The target is human lysosomal thioesterase PPT2: SYKPVIVVHGLFDSSYSFRHLLEYINETHPGTVVTVLDLFDGRESLRPLWEQVQGFREAVVPIMAKAPQGVHLICYSQGGLVCRALLSVMDDHNVDSFISLSSPQMGQYGDTDYLKWLFPTSMRSNLYRICYSPWGQEFSICNYWHDPHHDDLYLNASSFLALINGERDHPNATVWRKNFLRVGHLVLIGGPDDGVITPWQSSFFGFYDANETVLEMEEQLVYLRDSFGLKTLLARGAIVRCPMAGISHTAWHSNRTLYETCIEPWLS

The starting antibody Fv, with its heavy (HC) and light (LC) chains each numbered sequentially, is: VH: QVQLVQSGAEVKKPGSSVKVSCKASGGTFSDYAISWVRQAPGQGLEYLGYIIPIFGIAKYNEKFKGRVTITADKSTSTAYMELSSLRSEDTAVYYCARGLGFSDFWEGYFDYWGQGTMVTVSS VL: DVVMTQSPLSLPVTLGQPASISCRSSQSLVYRDGNTYLYWFQQRPGQSPRRLIYKVSNRDSGVPDRFSGSGSGTDFTLKISRVEAEDVGVYYCMQGTHWPYTFGQGTKLEIK

Computed backbone of the complex, before any changes:
């Protein structure tokens, strides 16, 4: 039989968004136990990401305990950051496939519809003034805001992303790397027509340099220094990159071709 | 122009609860945190907590050990502060104040205050 | 909690003379972003507090230029260059760097 699947949603999201994904899994992998976690729904998804990681950790422990053969994670958008931190803090996780579905893994630097909803008069060039303040870091979006023109603020003030990437010192960094490396496969999904994740290559651990030129994963310092295990995973053949054009941010979990190409092969 | 108008004075017995309202007008309610601060007679100011109405997120001073609850109703542009298990030491003027702003990114930190609500706790 | 200590607690001043109020914090108020979240408020008799100064030295719109703020780290000062009758009241410093946010004890300014 198939390993259980745990689904973690994104910003302003809920478990209902994944109804089509559930249908696809049922069609191709009948009998698979799929749990879409309904924690931190809607506005609760704005709580600090470390709070979300703690809550999701508590929810996944019993699921993993019932499945000693392992589980799979499908983590969408902001949820992919929650899941990556989860895999770092759990020394006893049994995740085989970690499927990152258009997640801002290296951060976000873009004017998006929810950015306009939250900060209606703001431009991305100005958000560093808010996001790197003490109260800005109380909001999940600011936990992974990554302004390439104020990298010193990012490195010093980020309470989440700079820590889980090993870009700022933390006493648990070595243990977090060891834990993350327990994953069987890291499946990276995203594409140029996403419209929200900026740069879209953040879903593949790429990001802007100071000139807003995208450096790919293998050009990033966190990869080169192997800060949390990306270089090790790539060397093992454990990283799968599955880019797909023509999919908007809200359509990743409801596109059958995307599912069949990028997700289905990893749900053993 | 922004105005914060609070509910009227209250006299309460020890052990009961009080709920003070703070209605905002003349500006955008959900764009700013609404903070609650109190001032015991002849004393200084003490911070209770805040709510961010657009997010529905509240944060509390640990000193009150779960006795304070701060909520907001966006449809009426009103924030509420409820303090339970009242003690005589809770006798104070309770103020709401506009906190951090999101829409102008500039400096809405406590720039407008309500008129205050006297809460007297006596047997 | 960060303790904010004001000095003096009572400040009698002759009209037209300068006044200076000190505020000291038990910890640095410089946040990791390089900003210092130190504020000054005025409370006139029978009124709600009013913000005068934000982030150490920035005067609010509508606050007279006789008010100025300065300082760094843990030591801060509010100055009034020429005290006027309308300046009577209690002045508070407040820090917004460390949760929970805390106020100084207040300085009562009086005309002698």
């Amino acid at each position: 039989s198939y390993k259980p699947v745990i689904v973690v949603h994104g910003l302003f999201d809920s478990s209902y968004s994944f109804r089509h994904l559930l249908e696809y899994i049922n069609e191709t992998h009948p009998g698979t136990v799929v749990t879409v976690l309904d924690l931190f729904d809607g506005r609760e998804s704005l709580r600090p990401l470390w709070e979300q990681v703690q809550g999701f950790r508590e929810a996944v422990v019993p699921i993993m305990a019932k499945a000693p053969q392992g589980v799979h994670l499908i983590c969408y958008s902001q949820g992919g950051l929650v899941c990556r931190a989860l895999l770092s803090v759990m020394d006893d996780h049994n995740v085989d496939s970690f499927i990152s579905l258009s997640s801002p893994q290296m951060g976000q630097y873009g004017d998006t519809d929810y950015l306009k909803w939250l900060f209606p008069t703001s431009m991305r060039s100005n958000l560093y003034r808010i996001c790197y303040s003490p109260w800005g870091q109380e909001f999940s979006i600011c936990n992974y805001w990554h302004d390439p023109h104020h990298d010193d603020l990012y490195l010093n003030a980020s309470s989440f992303l700079a820590l889980i990437n090993g870009e700022r010192d933390h006493p648990n960094a070595t243990v977090w790397r060891k834990n993350f490396l327990r994953v069987g496969h890291l499946v990276l999904i995203g594409g140029p027509d996403d419209g929200v994740i900026t740069p879209w290559q953040s879903s593949f651990f790429g990001f802007y340099d100071a000139n807003e030129t995208v450096l790919e994963m293998e050009e990033q310092l966190v990869y080169l220094r192997d800060s949390f295990g990306l270089k090790t995973l790539l060397a093992r053949g454990a990283i799968v990159r599955c880019p797909m054009a023509g999919i908007s941010h809200t359509a990743w979990h409801s596109n059958r071709t995307l599912y069949e190409t990028c997700i289905e092969p990893w749900l053993s | 122009q922004v105005q914060l108008v609070q509910s009227g004075a209250e006299v309460k017995k020890p052990g009961s609860s009080v709920k003070v309202s703070c209605k905002a007008s003349g500006g955008t309610f959900s764009d700013y945190a609404i903070s609650w601060v109190r001032q015991a007679p002849g004393q200084g100011l003490e911070y209770l907590g805040y709510i961010i109405p657009i997010f529905g997120i509240a944060k509390y001073n640990e000193k009150f050990k779960g006795r304070v609850t701060i909520t907001a109703d966006k449809s009426t542009s009103t924030a509420y502060m409820e303090l339970s298990s009242l003690r005589s030491e809770d006798t104070a003027v309770y103020y709401c104040a506009r906190g951090l702003g999101f829409s102008d990114f500039w400096e809405g930190y406590f720039d407008y205050w309500g008129q205050g609500t006297m809460v007297t706790v006596s047997s | 909690d960060v303790v904010m200590t004001q000095s003096p607690l009572s400040l009698p001043v002759t009209l037209g003379q300068p006044a200076s109020i000190s505020c000291r914090s038990s910890q640095s108020l410089v946040y990791r972003d390089g900003n210092t979240y130190l504020y000054w408020f005025q409370q006139r008799p029978g009124q709600s507090p009013r913000r005068l100064i934000y982030k150490v030295s920035n005067r609010d719109s509508g606050v007279p230029d006789r008010f100025s703020g300065s300082g760094s780290g843990t030591d801060f000062t509010l100055k009034i260059s020429r005290v006027e009758a309308e300046d009577v009241g209690v002045y508070y410093c407040m820090q917004g760097t460390h949760w929970p946010y805390t106020f100084g004890q207040g300085t009562k300014l009086e005309i002698k």

All structures and effects on binding are computed rather than measured, and may be mistaken.

What do HC L100P, HC F105Y and LC W99R do to affinity for PPT2?

Prediction: They raise it greatly, and this variant becomes the working design. In CDR-L3, LC W99 has no lasting partner, whereas arginine forms a salt bridge with target E138. That glutamate also gains a hydrogen bond from HC Y50 and loses its bridge to HC K59. In CDR-H3, proline keeps leucine's contact with target W135, while HC Y105 loses a faint touch on target I130. The new charge pair plausibly helps, but the changes are not tested separately.

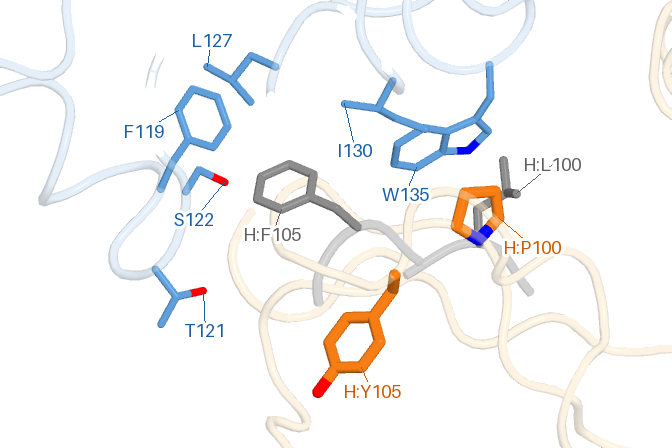
HC F105Y and L100P, with old side chains gray, new ones orange, and target residues, including I130 and W135, blue. Here and below, any dashes link polar atoms that lie close in one sampled model; only those that persist from model to model count as bonds in the text.

So if I introduce HC I54M and HC G101S, does binding go down?

Prediction: No, it holds steady, and neither change is kept. In CDR-H2, methionine trades a backbone hydrogen bond to target R43 for contact with target P120. Serine, like glycine, only grazes target I130 and W135.

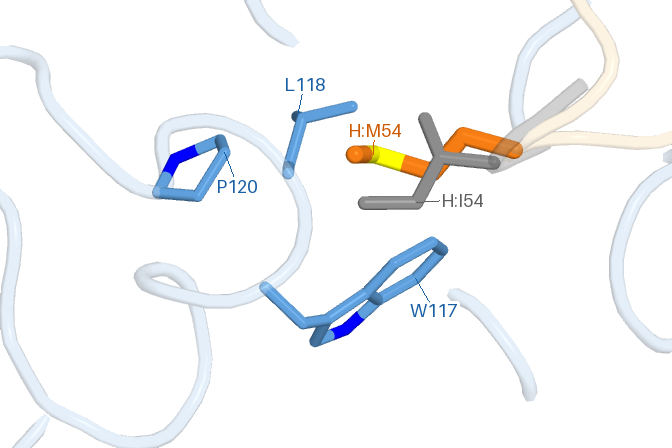
HC I54M beside target W117, L118 and P120.

Do HC I52Y and LC Y31M compromise binding relative to the working design?

Prediction: Yes, severely, and both are dropped. In the working design, HC I52 lies against target W135 and F139, and LC Y31 in CDR-L1 against target S133 and P134. Tyrosine may crowd the first site, or methionine may cover the second less well than a ring. The variant cannot be placed reliably on PPT2, so these remain guesses.

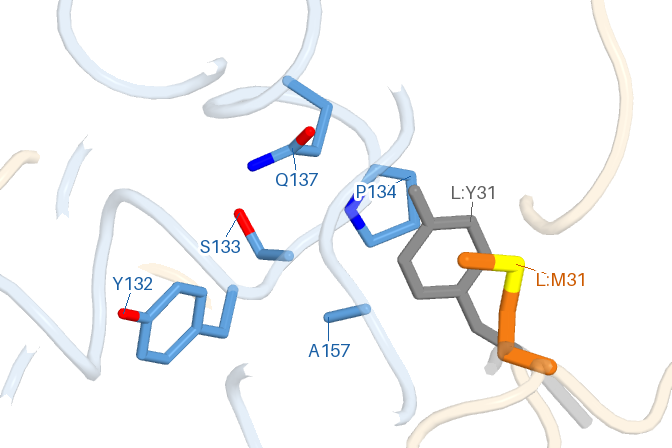
LC Y31M near target Y132, S133 and P134.

What do LC D33N and LC G34A do to affinity?

Prediction: Nothing meaningful, so the working design stays. In CDR-L1, aspartate rests against target Y132, while asparagine, which can donate a hydrogen bond, bonds to its backbone. LC position 34 has no consistent partner as either glycine or alanine.

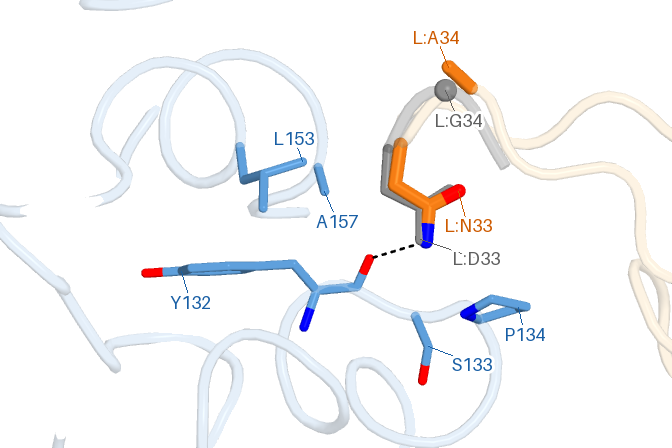
LC D33N and G34A near target Y132, S133 and P134.

If I introduce HC I54M and LC G96A, does binding drop?

Prediction: No, it stays about level, and neither is adopted. This time methionine preserves the hydrogen bond to target R43, which uses the binder's backbone and needs no particular side chain. In CDR-L3, alanine merely brushes target P134, as glycine does.

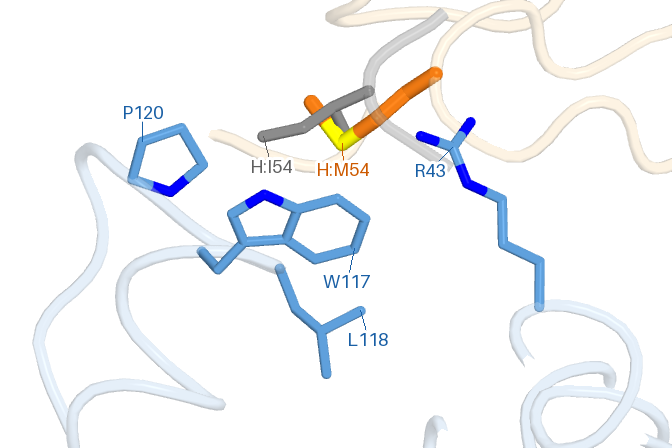
HC I54M with target R43, W117, L118 and P120.

Do HC K59R and LC D33N weaken binding relative to the working design?

Prediction: No, the variant matches it and is set aside. In CDR-H2, lysine hardly reaches target E138, while arginine forms a salt bridge with target E51 but approaches the positive target R47, so attraction and repulsion may cancel. LC N33 again bonds to the backbone of target Y132.

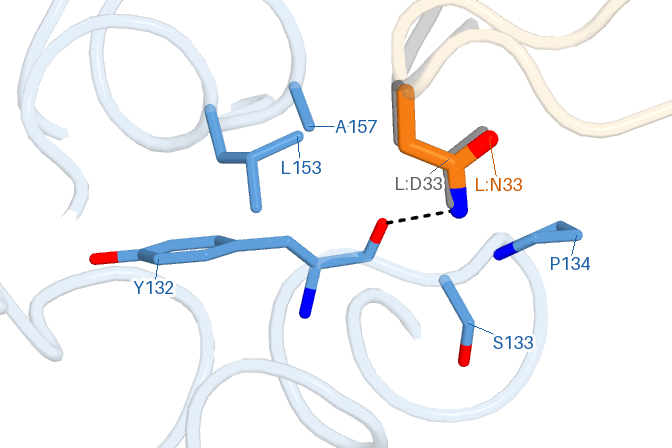
LC D33N with target Y132, L153 and A157.

What effect do HC D31Y and LC G96A have on affinity?

Prediction: They raise it, and both enter the working design. In CDR-H1, aspartate only skims target T121, whereas tyrosine settles against target P120, and aromatic rings pair well with proline. HC G101 gains a backbone hydrogen bond to target W135, although LC R32 loses its hydrogen bonds to target N156 and A157. LC A96 remains marginal at target P134, making tyrosine the likelier contributor.

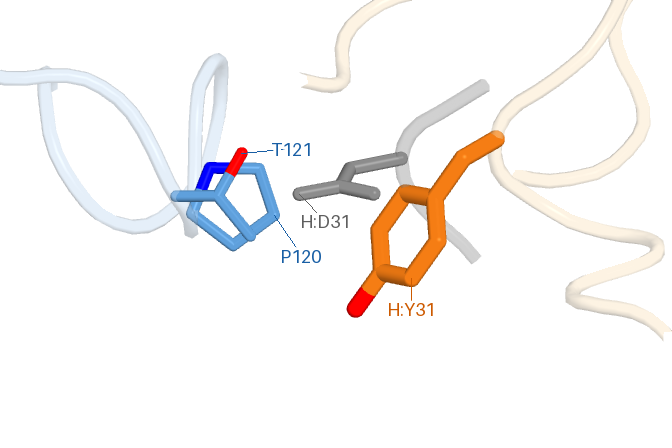
HC D31Y beside target P120 and T121.

So if I make HC I54M and HC S103T, does binding go down?

Prediction: Yes, it drops, and the pair is discarded. Methionine meets target W117 but gives up the backbone bond to target R43. In CDR-H3, threonine adds a faint touch on target S122 to serine's glancing contacts with target T121 and I130. Nearby, HC F102 loses target W135 and HC W106 loses target I130. This looser packing may explain the decline, though neither change can be singled out.

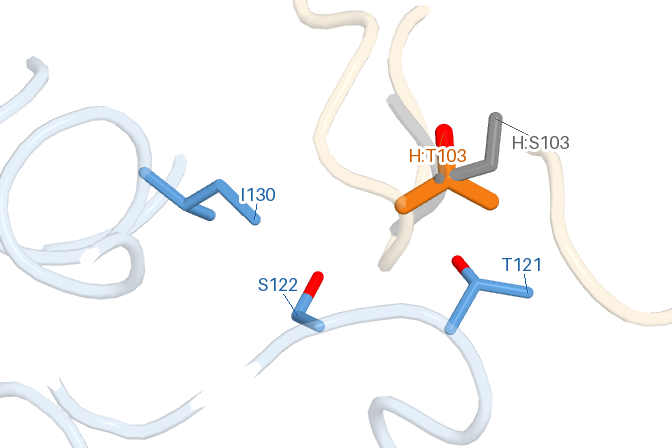
HC S103T near target T121, S122 and I130.

Do HC Y31D, HC K59R and LC A96G compromise binding?

Prediction: Yes, they weaken it, and the working design stands. Returning to aspartate removes the ring's contact with target P120. Arginine keeps lysine's salt bridge to target E51 and adds one to target E138, though it sits near target R47. LC position 96 grazes target P134 either way, so losing tyrosine seems the most probable cause.

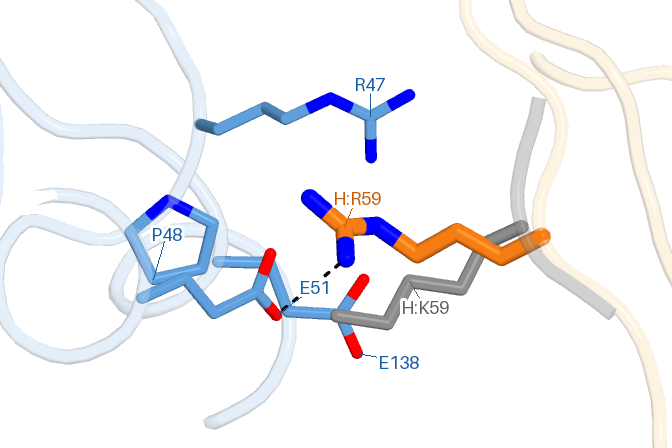
HC K59R among target R47, P48, E51 and E138.

What does HC K59R alone do to affinity?

Prediction: Nothing meaningful, and lysine stays. Arginine bridges to both target E51 and E138, where lysine pairs only with E51. Its closeness to target R47 and the loss of HC Y50's hydrogen bond to target E138 may offset that gain. This suggests that the preceding variant suffers from its reversions.

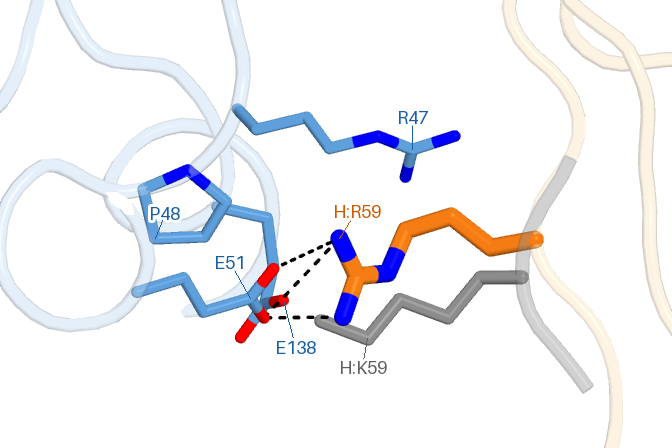
HC K59R with target E51, E138, R47 and P48.

If I introduce HC Y31D, HC I54M and HC I57Y, does binding fall?

Prediction: Yes, it falls, and none is retained. Aspartate again forfeits target P120, and methionine exchanges the bond to target R43 for contact with target W117. In CDR-H2, HC I57 lies against target L46, while the larger tyrosine meets target R47 and F139. HC F102 and W106 also shed contacts, leaving several possible causes.

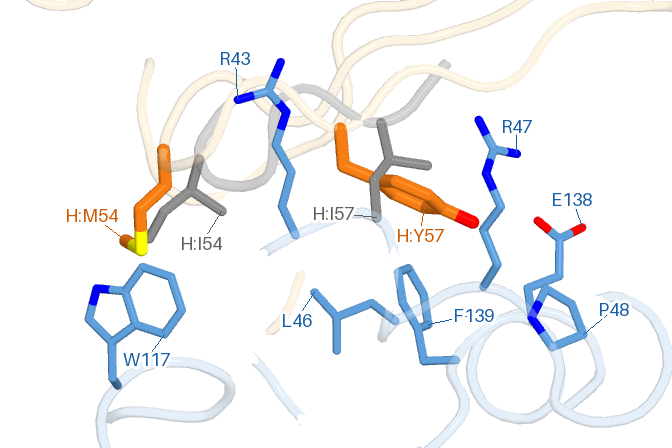
HC I57Y and I54M near target R43, L46, R47, W117 and F139.

Do HC K59R and HC S103T compromise binding relative to the working design?

Prediction: No, they improve it slightly, and both are carried forward. Arginine retains the salt bridge to target E51 and adds contact with target P48, despite the nearby target R47. Threonine, like serine, stays at the fringe around target T121 and I130. The added packing may help, but neither change appears in an earlier improvement, and the contacts do not clearly explain this one.

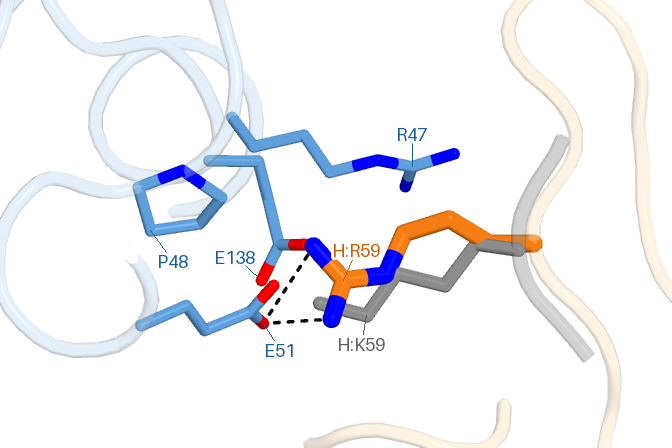
HC K59R beside target R47, P48, E51 and E138.

What do HC P100W, HC W106L and LC R99T do to affinity?

Prediction: They lower it sharply and are rejected. HC W106 spans target R129, I130, S133 and W135, and the smaller leucine holds none of them. LC T99 still touches target E138 but lacks the charge for a salt bridge. HC W100 extends proline's contact with target W135 to target I130 and F139, yet the binder shifts position. Lost packing, lost charge pairing and added bulk could each contribute.

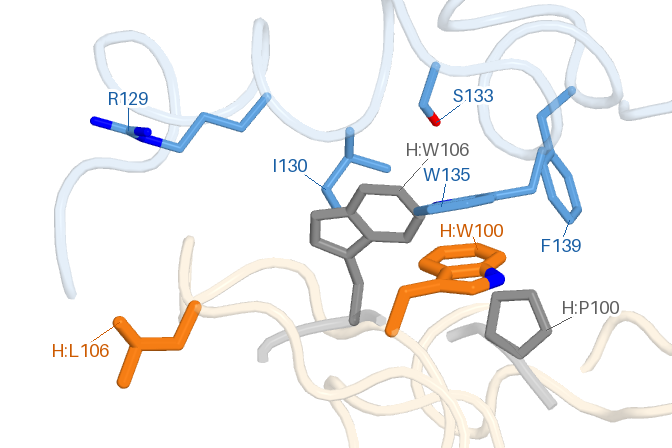
HC P100W and W106L with target R129, I130, S133, W135 and F139.

So if I introduce HC T103L, does binding go down?

Prediction: Yes, it drops, so threonine stays. Threonine lightly touches target T121, S122 and I130, whereas leucine lies against target P120 and forms a hydrogen bond between its backbone and that of target L118. HC Y31 moves from target P120 to W117, while HC A33 loses target W135 and HC I57 loses target L46. Leucine appears to gain its contacts by displacing better ones.

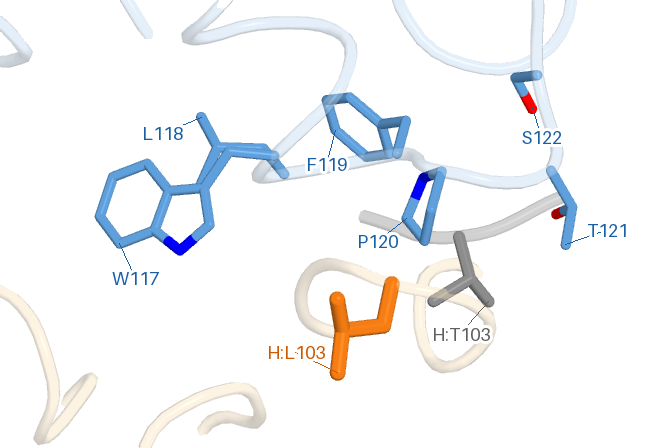
HC T103L near target L118, P120, T121 and S122.

The best design overall, predicted to bind far better than the start, carries HC D31Y, K59R, L100P, S103T and F105Y with LC G96A and W99R: VH: QVQLVQSGAEVKKPGSSVKVSCKASGGTFSYYAISWVRQAPGQGLEYLGYIIPIFGIARYNEKFKGRVTITADKSTSTAYMELSSLRSEDTAVYYCARGPGFTDYWEGYFDYWGQGTMVTVSS VL: DVVMTQSPLSLPVTLGQPASISCRSSQSLVYRDGNTYLYWFQQRPGQSPRRLIYKVSNRDSGVPDRFSGSGSGTDFTLKISRVEAEDVGVYYCMQATHRPYTFGQGTKLEIK

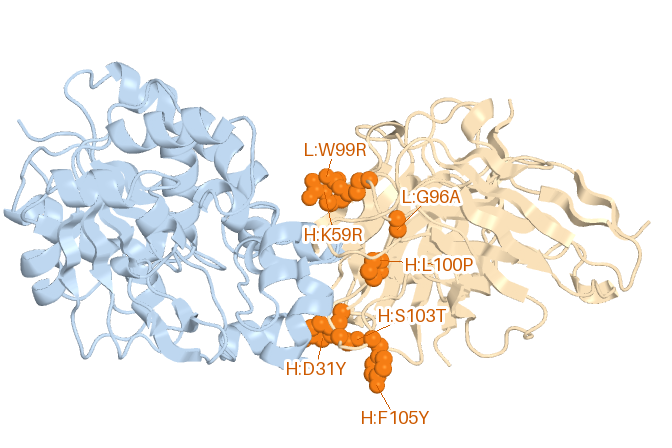
The whole final complex, with the target pale blue, the binder pale orange, and side chains that differ from the start as orange spheres.

The predictions favor a binder that surrounds target W135 and F139 with nonpolar and aromatic side chains, here HC A33, Y50, I52, P100, F102 and W106. HC F55 and I57 extend that cover over the patch formed by target L46, W117 and L118. Tyrosines appear to suit the target's prolines, with HC Y31 on P120 and LC Y31 on P134. Positive side chains suit its glutamates, with LC R99 at E138 and either lysine or arginine at HC 59 for E51.

The predictions argue against leucine at HC 103, where a small side chain leaves target P120 to HC Y31. With less certainty, because the changes come in groups, they also disfavor aspartate at HC 31, bulky aromatics at HC 52, 57 and 100, and giving up HC W106, LC Y31 or LC R99. Methionine at HC 54 never accompanies a predicted gain, and a new contact seems worth little when it displaces established packing.